The starting design was an antibody Fv set against a largely helical face of a luciferase domain-containing protein from Sphingobacteriaceae. All structures and binding effects described here were computed, and none should be taken as an experimental finding.

Target sequence: MDNIEAEVEKWTGITTSIHKYGGLQFNLGRRELGHIHSNGLLDMLLSRKIKQQLMEEDGRVQHHHSFKNSGWISFYIKDEADMDFAISLLRMAYEHHKK

Starting design: VH: QVQLQQSGADLVRPGASVKLSCTASGFTISNVAIHWVKQRPEQGLEWIGRIQTKKGLIKYAPKFQDKATLTADTSSNTAYLQLSSLTSEDTAVYYCGRYDEAISWGQGTTLTVSS VL: DIVMTQSQKLMSTSVGDRVSITCKASQIIDDFLAWYQQKPGQSPKPLIYLGSARHTGVPDRFTGSGSGTDFTLTINNVQSDDLADYFCLQTDSLPLTFGAGTKLELK

The predicted pose of the binder on its target:
Amino acid sequence: MDNIEAEVEKWTGITTSIHKYGGLQFNLGRRELGHIHSNGLLDMLLSRKIKQQLMEEDGRVQHHHSFKNSGWISFYIKDEADMDFAISLLRMAYEHHKK
Amino acid sequence: QVQLQQSGADLVRPGASVKLSCTASGFTISNVAIHWVKQRPEQGLEWIGRIQTKKGLIKYAPKFQDKATLTADTSSNTAYLQLSSLTSEDTAVYYCGRYDEAISWGQGTTLTVSS
Amino acid sequence: DIVMTQSQKLMSTSVGDRVSITCKASQIIDDFLAWYQQKPGQSPKPLIYLGSARHTGVPDRFTGSGSGTDFTLTINNVQSDDLADYFCLQTDSLPLTFGAGTKLELK
């Protein structure tokens, strides 16, 4: 997880905080962009349209378990290739929300 | 490390069918949508369709509905584009692609339809 | 189908120049626009996604701007390696549709 934090912290306007239950949270200004739980679960916020498109493009992207009717998605990070995909997902959210 | 390797150039006669392949390495093809496009020098790029087998999502552009069939084989990690009733208009380079920030394409397959 | 129009078919430039390539959508596509570079005999390579985000590994002299219907790819400090075809792709809705491309060449 440290390589994800190190990369995302470089992005203009990103701050990090400790998420509830000890995970890592990424913020854009006062907005939560997403967070990574200690078990490797990435939860992040997208527009509903981008979420719909992503779920059509990649079957590993899931609804958030609690906020299924929102732009929130979940993705389990299991290996190094998943870490690269997680960075790409966070970059997409970052670029969309900073507009 | 993530790659889409496409089958080699093919020369076929009008009226035949052909099956072009697109093999994934570094990821499981059934987890992602695979897009197919056709490129001709004077007509540019045209989207043929997309297949994502895990969610059963298959979509064709209207002009390719009677020309193209998209399939995938999870055991060989390969997606296929089948083109039927070939004519000279099917002479083109065909690309498969996957989403990764944007759609990233394989190296392409040149198909020549000639008598 | 959404029509993507690149009004400049061919642009001549010099190394070191700043070049702007335009793309217009026939309807609002918000920021669902990508830019691609293609050299002869090669597959298209992504440059920009979501209108302005650089794809991994793309130099910062490539800049995407615009939203809605009008989009611009700007290449600062043009290098000889930048001589290629450039085209846009709308990713708002299916079928995906491409601009016809703009060829960039040296004077």
């Amino acid at each position: 997880m440290d390589n994800i934090e190190a990369e995302v912290e470089k992005w203009t306007g990103i701050t990090t905080s400790i998420h509830k239950y000890g995970g890592l949270q990424f913020n854009l200004g006062r907005r939560e962009l997403g967070h990574i739980h200690s078990n490797g679960l990435l939860d992040m916020l997208l527009s509903r349209k981008i979420k719909q498109q992503l779920m059509e493009e990649d079957g590993r992207v899931q609804h958030h378990h609690s906020f299924k009717n929102s732009g929130w998605i979940s993705f389990y990070i299991k290996d190094e290739a998943d870490m690269d995909f997680a960075i790409s997902l966070l970059r997409m959210a970052y670029e969309h929300h900073k507009k | 490390q993530v790659q889409l390797q496409q089958s080699g150039a093919d020369l076929v006669r009008p009226g035949a069918s052909v099956k072009l392949s697109c093999t994934a390495s570094g990821f499981t093809i059934s987890n992602v949508a695979i897009h197919w496009v056709k490129q001709r020098p004077e007509q540019g790029l045209e989207w043929i369709g997309r297949i994502q087998t895990k969610k059963g999502l298959i979509k064709y552009a209207p002009k390719f509905q009677d020309k193209a069939t998209l399939t995938a084989d999870t055991s060989s990690n390969t997606a296929y584009l089948q083109l039927s009733s070939l004519t000279s208009e099917d002479t083109a380079v065909y690309y498969c692609g996957r989403y990764d920030e944007a759609i990233s394409w394989g190296q392409g397959t040149t198909l020549t339809v000639s008598s | 189908d959404i029509v993507m129009t690149q009004s400049q078919k061919l642009m001549s430039t010099s190394v070191g120049d700043r070049v702007s390539i335009t793309c217009k959508a026939s309807q609002i596509i918000d920021d669902f626009l990508a830019w691609y570079q293609q050299k002869p005999g090669q597959s298209p390579k992504p440059l920009i996604y979501l209108g302005s985000a650089r794809h991994t590994g793309v130099p910062d002299r490539f800049t995407g701007s615009g939203s809605g219907t009008d989009f611009t790819l700007t290449i600062n400090n043009v290098q000889s390696d930048d001589l290629a075809d450039y085209f846009c792709l709308q990713t708002d809705s299916l079928p995906l549709t491409f601009g016809a491309g703009t060829k960039l060449e040296l004077k």

With each chain numbered sequentially, heavy A33 and H35 hydrogen-bonded to target E57, heavy R50 paired with target E56, and heavy Y99 lay against target L54, E57 and M92. Light F32 covered target K49, I50 and Q53, while light D92 and D31 formed salt bridges with target K49 and K99, respectively.

The first candidate changed D to N at heavy position 100, where the aspartate only grazed target S88. It was predicted to bind more strongly than the starting design and became the running best. The asparagine touched S88 just as lightly, so contacts did not explain the gain. Because the two side chains are similar in shape, removal of the negative charge was the likeliest cause.

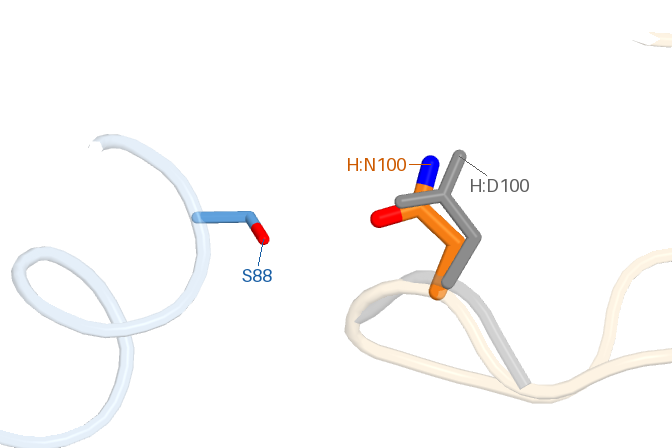
D to N at heavy position 100, with the old side chain in gray, the new one in orange and target S88 in blue. Only one of the repeated predictions is pictured each time, with dashes for its possible hydrogen bonds; only those that persist from model to model count as bonds in the text.

Next came E to Q at heavy position 101, whose glutamate also made marginal contact with target S88. Predicted affinity came out ahead of the running best, and the change was carried forward. The glutamine rested against S88, and light Y49 gained contact with target M92. An amide costs less to withdraw from water than a carboxylate, which may have let the loop settle closer.

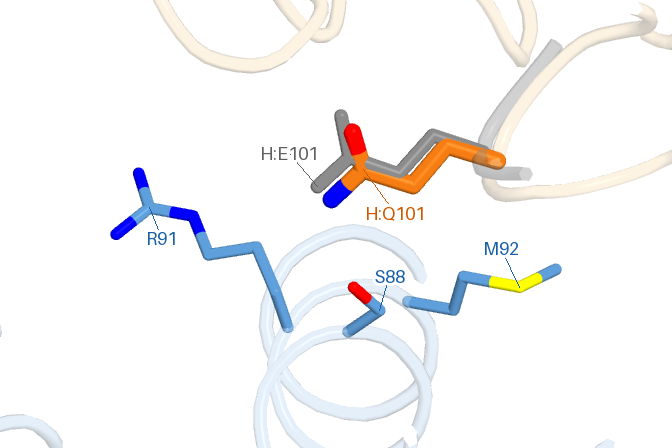
E to Q at heavy position 101, with target S88, R91 and M92.

Changing F to R at light position 32 replaced the ring lying across target K49, I50 and Q53. The modelled interface was plausibly less stable, and phenylalanine was retained. Arginine kept only the K49 contact, and gains elsewhere, including a hydrogen bond from light D31 to target H96, did not compensate. The change probably sacrificed nonpolar packing while placing a positive charge beside a lysine.

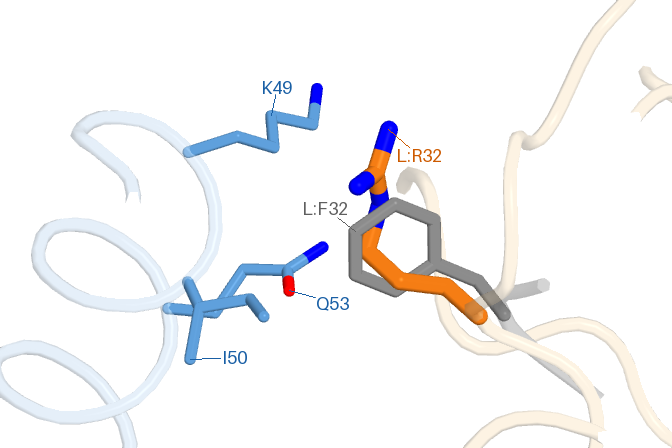
F to R at light position 32, with target K49, I50 and Q53.

The following candidate carried T to I at heavy position 28, which had no persistent contact with the target. It was expected to bind about as strongly as the running best and was not adopted. Isoleucine likewise stayed clear, so its added hydrophobic surface presumably had nothing to cover.

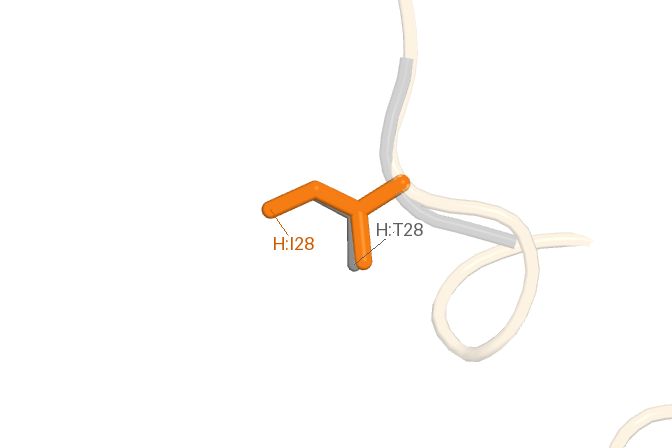
T to I at heavy position 28, with no target residue near enough to show.

The change of I to L at heavy position 58 also involved a residue without a lasting target partner. Computed affinity came out about even, and isoleucine stayed. Leucine found no partner either, and a new contact between heavy K55 and target M55 brought no evident benefit.

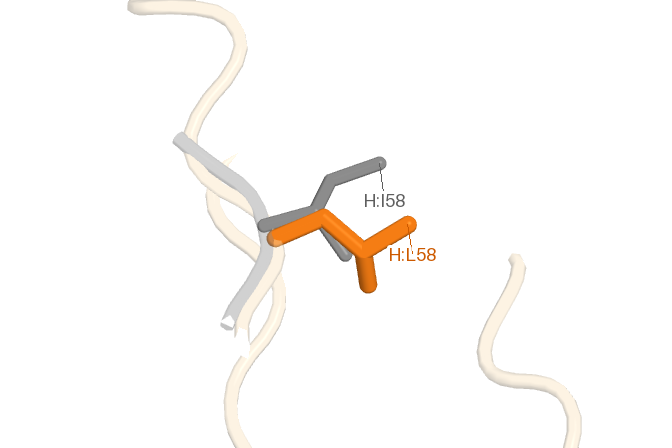
I to L at heavy position 58, with no target residue in drawing range.

In N to D at heavy position 31, the original residue leaned on target R60 and shared a main-chain hydrogen bond with target G59. The predicted interface was plausibly as stable as before, leaving the running best unchanged. Aspartate preserved both interactions but formed no salt bridge with R60. A bond between backbones depends little on the side chain, which may account for the tolerance.

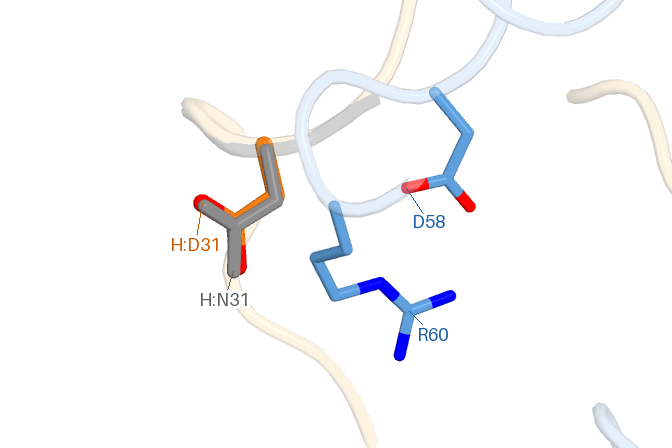
N to D at heavy position 31, with target D58 and R60.

Another candidate changed A to R at light position 53, where alanine sat against target E95. It was predicted to bind far more weakly than the running best and was discarded. Arginine touched target E95 and H96 and hydrogen-bonded to the backbone of M92, but light Y49 lost its contact with M92 and light L50 its backbone bond to target K99. The long side chain apparently unsettled its neighbours without gaining a salt bridge to E95.

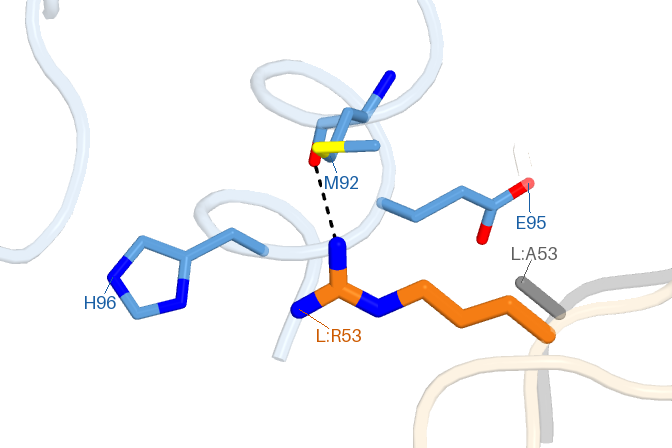
A to R at light position 53, with target M92, E95 and H96.

The change of S to D at light position 93 replaced a serine that did not consistently reach the target. Set against the running best, predicted affinity came out roughly level, and serine was kept. The aspartate also lacked a steady contact, suggesting that its charge remained in solvent.

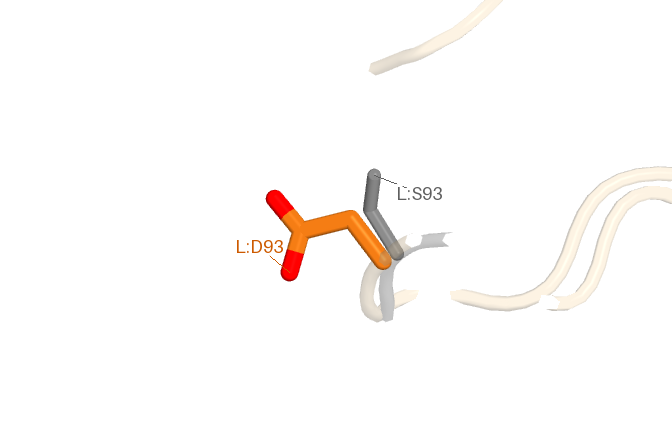
S to D at light position 93, with no target residue close enough to appear.

With Q to Y at heavy position 101, an aromatic ring replaced the amide resting on target S88. The modelled interface appeared much less stable, so glutamine remained. Tyrosine nevertheless hydrogen-bonded to target S88 and the backbone of L89, and it met target M92 while light Y49 lost contact there. The ring may have crowded the site, although the contacts alone did not explain so large a penalty.

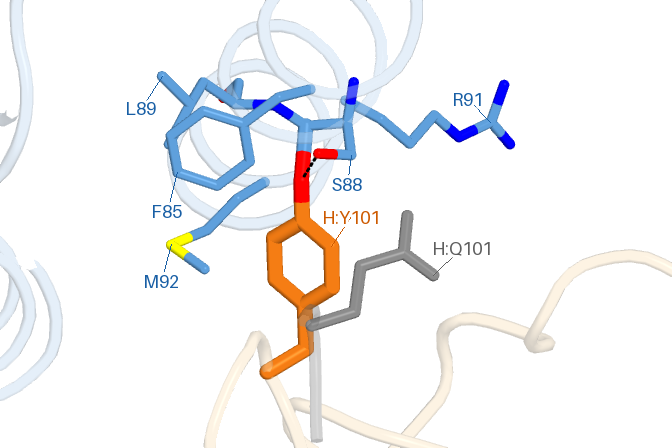
Q to Y at heavy position 101, with target F85, S88, L89, R91 and M92.

The next candidate carried L to F at light position 50, where leucine touched target I50 and made a backbone hydrogen bond to target K99. It was predicted to bind about as strongly as the running best and was not taken up. Phenylalanine lay against target M92 and E95 instead. Heavy Y99 and N100 gained interactions around target F85 and S88, while heavy Y99, light F32 and light Y49 parted from target L54, K49 and M92, respectively. Gains and losses seemingly cancelled.

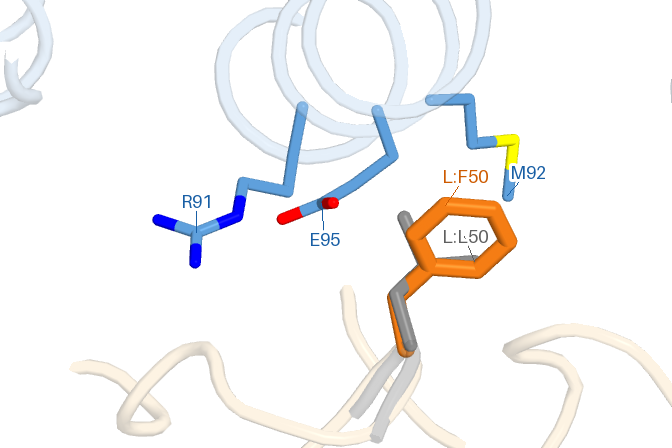
L to F at light position 50, with the old binder laid onto the new pose beside target R91, M92 and E95.

Changing A to I at heavy position 33 altered a residue that lay against target E57 and bonded to it backbone to backbone. Computed affinity came out far behind the running best, and alanine was retained. No reliable bound arrangement emerged, so new contacts could not be assigned. The branched side chain may have prevented the two backbones from approaching.

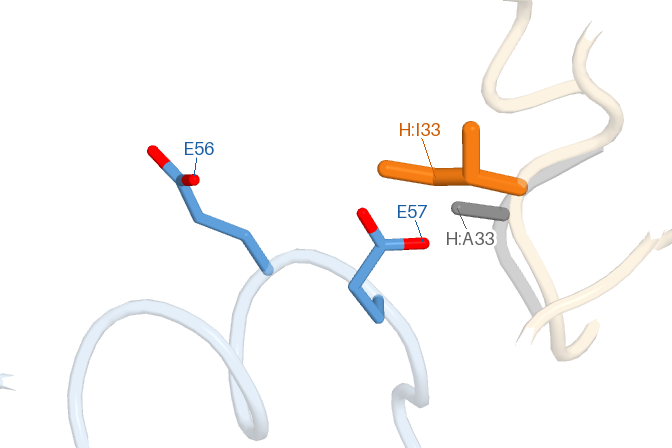
A to I at heavy position 33, with target E56 and E57.

The change of Y to L at heavy position 99 replaced the ring spanning target L54, E57 and M92. The predicted interface was plausibly less stable, and tyrosine stayed. Leucine reached only E57, and although heavy Q101 picked up contact with M92, light Y49 lost it. Hydrophobic character alone seemed insufficient without the ring's reach.

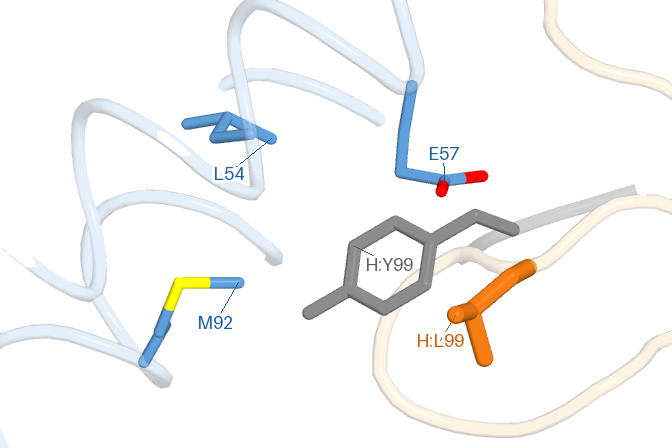
Y to L at heavy position 99, with target L54, E57 and M92.

A further candidate changed A to R at heavy position 33, returning to the alanine held against target E57. It was expected to bind far more weakly than the running best and was set aside. As with isoleucine, the antibody could not be placed on the target with confidence. Arginine could in principle have paired with E57, so the shared result pointed to a limit on size.

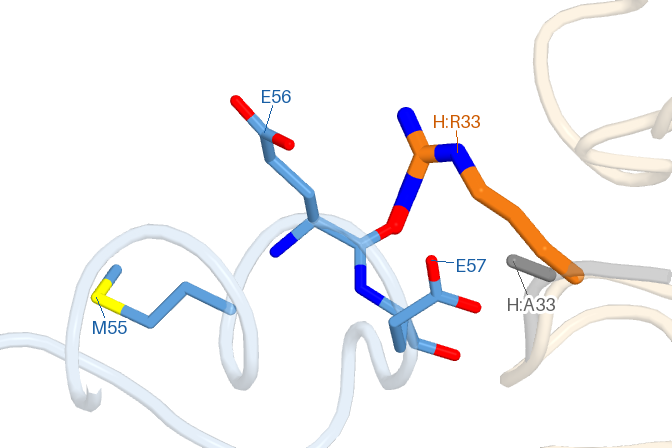
A to R at heavy position 33, with target M55, E56 and E57.

The change of D to E at light position 92 lengthened an acid that held target K49 through a salt bridge and a backbone hydrogen bond. Predicted affinity came out about even with the running best, which kept its aspartate. Glutamate maintained the salt bridge and lay along K49, while the backbone bond went to target Q53. Preserving the charge probably mattered more than the exact length.

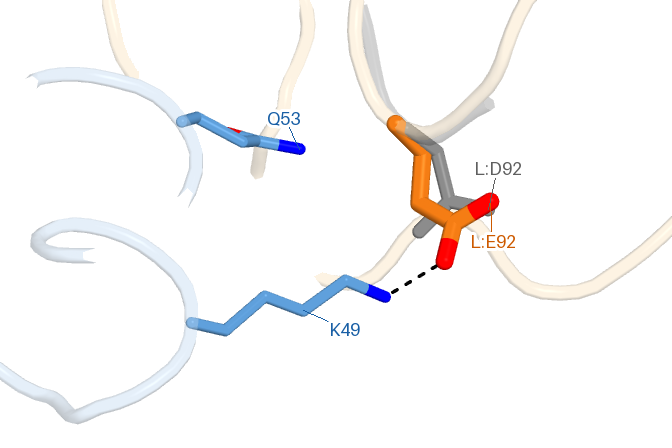
D to E at light position 92, with target K49 and Q53.

Changing N to E at heavy position 100 replaced an asparagine that, in the running best, hydrogen-bonded to target S88. The modelled interface was plausibly less stable, and the change was dropped. Glutamate kept that bond and added packing against target F85 and S88. Since both acids fared worse than asparagine here, negative charge was the probable liability, perhaps through partial burial or proximity to target D84.

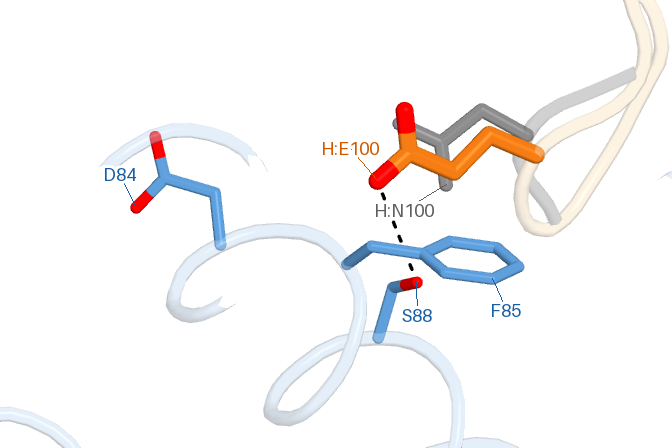
N to E at heavy position 100, with target D84, F85 and S88.

The best design overall combined D to N at heavy position 100 with E to Q at heavy position 101. It was predicted to bind far more strongly than the starting design, and its interface was modelled with confidence.

Final design: VH: QVQLQQSGADLVRPGASVKLSCTASGFTISNVAIHWVKQRPEQGLEWIGRIQTKKGLIKYAPKFQDKATLTADTSSNTAYLQLSSLTSEDTAVYYCGRYNQAISWGQGTTLTVSS VL: DIVMTQSQKLMSTSVGDRVSITCKASQIIDDFLAWYQQKPGQSPKPLIYLGSARHTGVPDRFTGSGSGTDFTLTINNVQSDDLADYFCLQTDSLPLTFGAGTKLELK

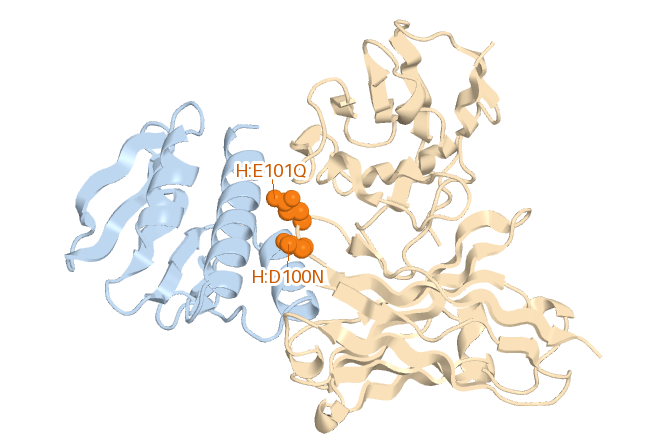
The final complex, with the target in pale blue, the binder in pale orange and the changed side chains, heavy N100 and Q101, as orange spheres.

Taken together, the predictions favored neutral amides at heavy positions 100 and 101, facing target S88, and aromatic rings at heavy 99 and light 32, covering the target's helical surface around L54, M92 and I50. They favored alanine at heavy 33 and light 53, close against target E57 and E95, and accepted either acid at light 92 opposite target K49. Changes away from the interface offered no advantage. The predictions disfavored acids at heavy 100 and 101, tyrosine at heavy 101, loss of either ring, and bulky replacements for the two alanines, even where a larger side chain made additional contacts.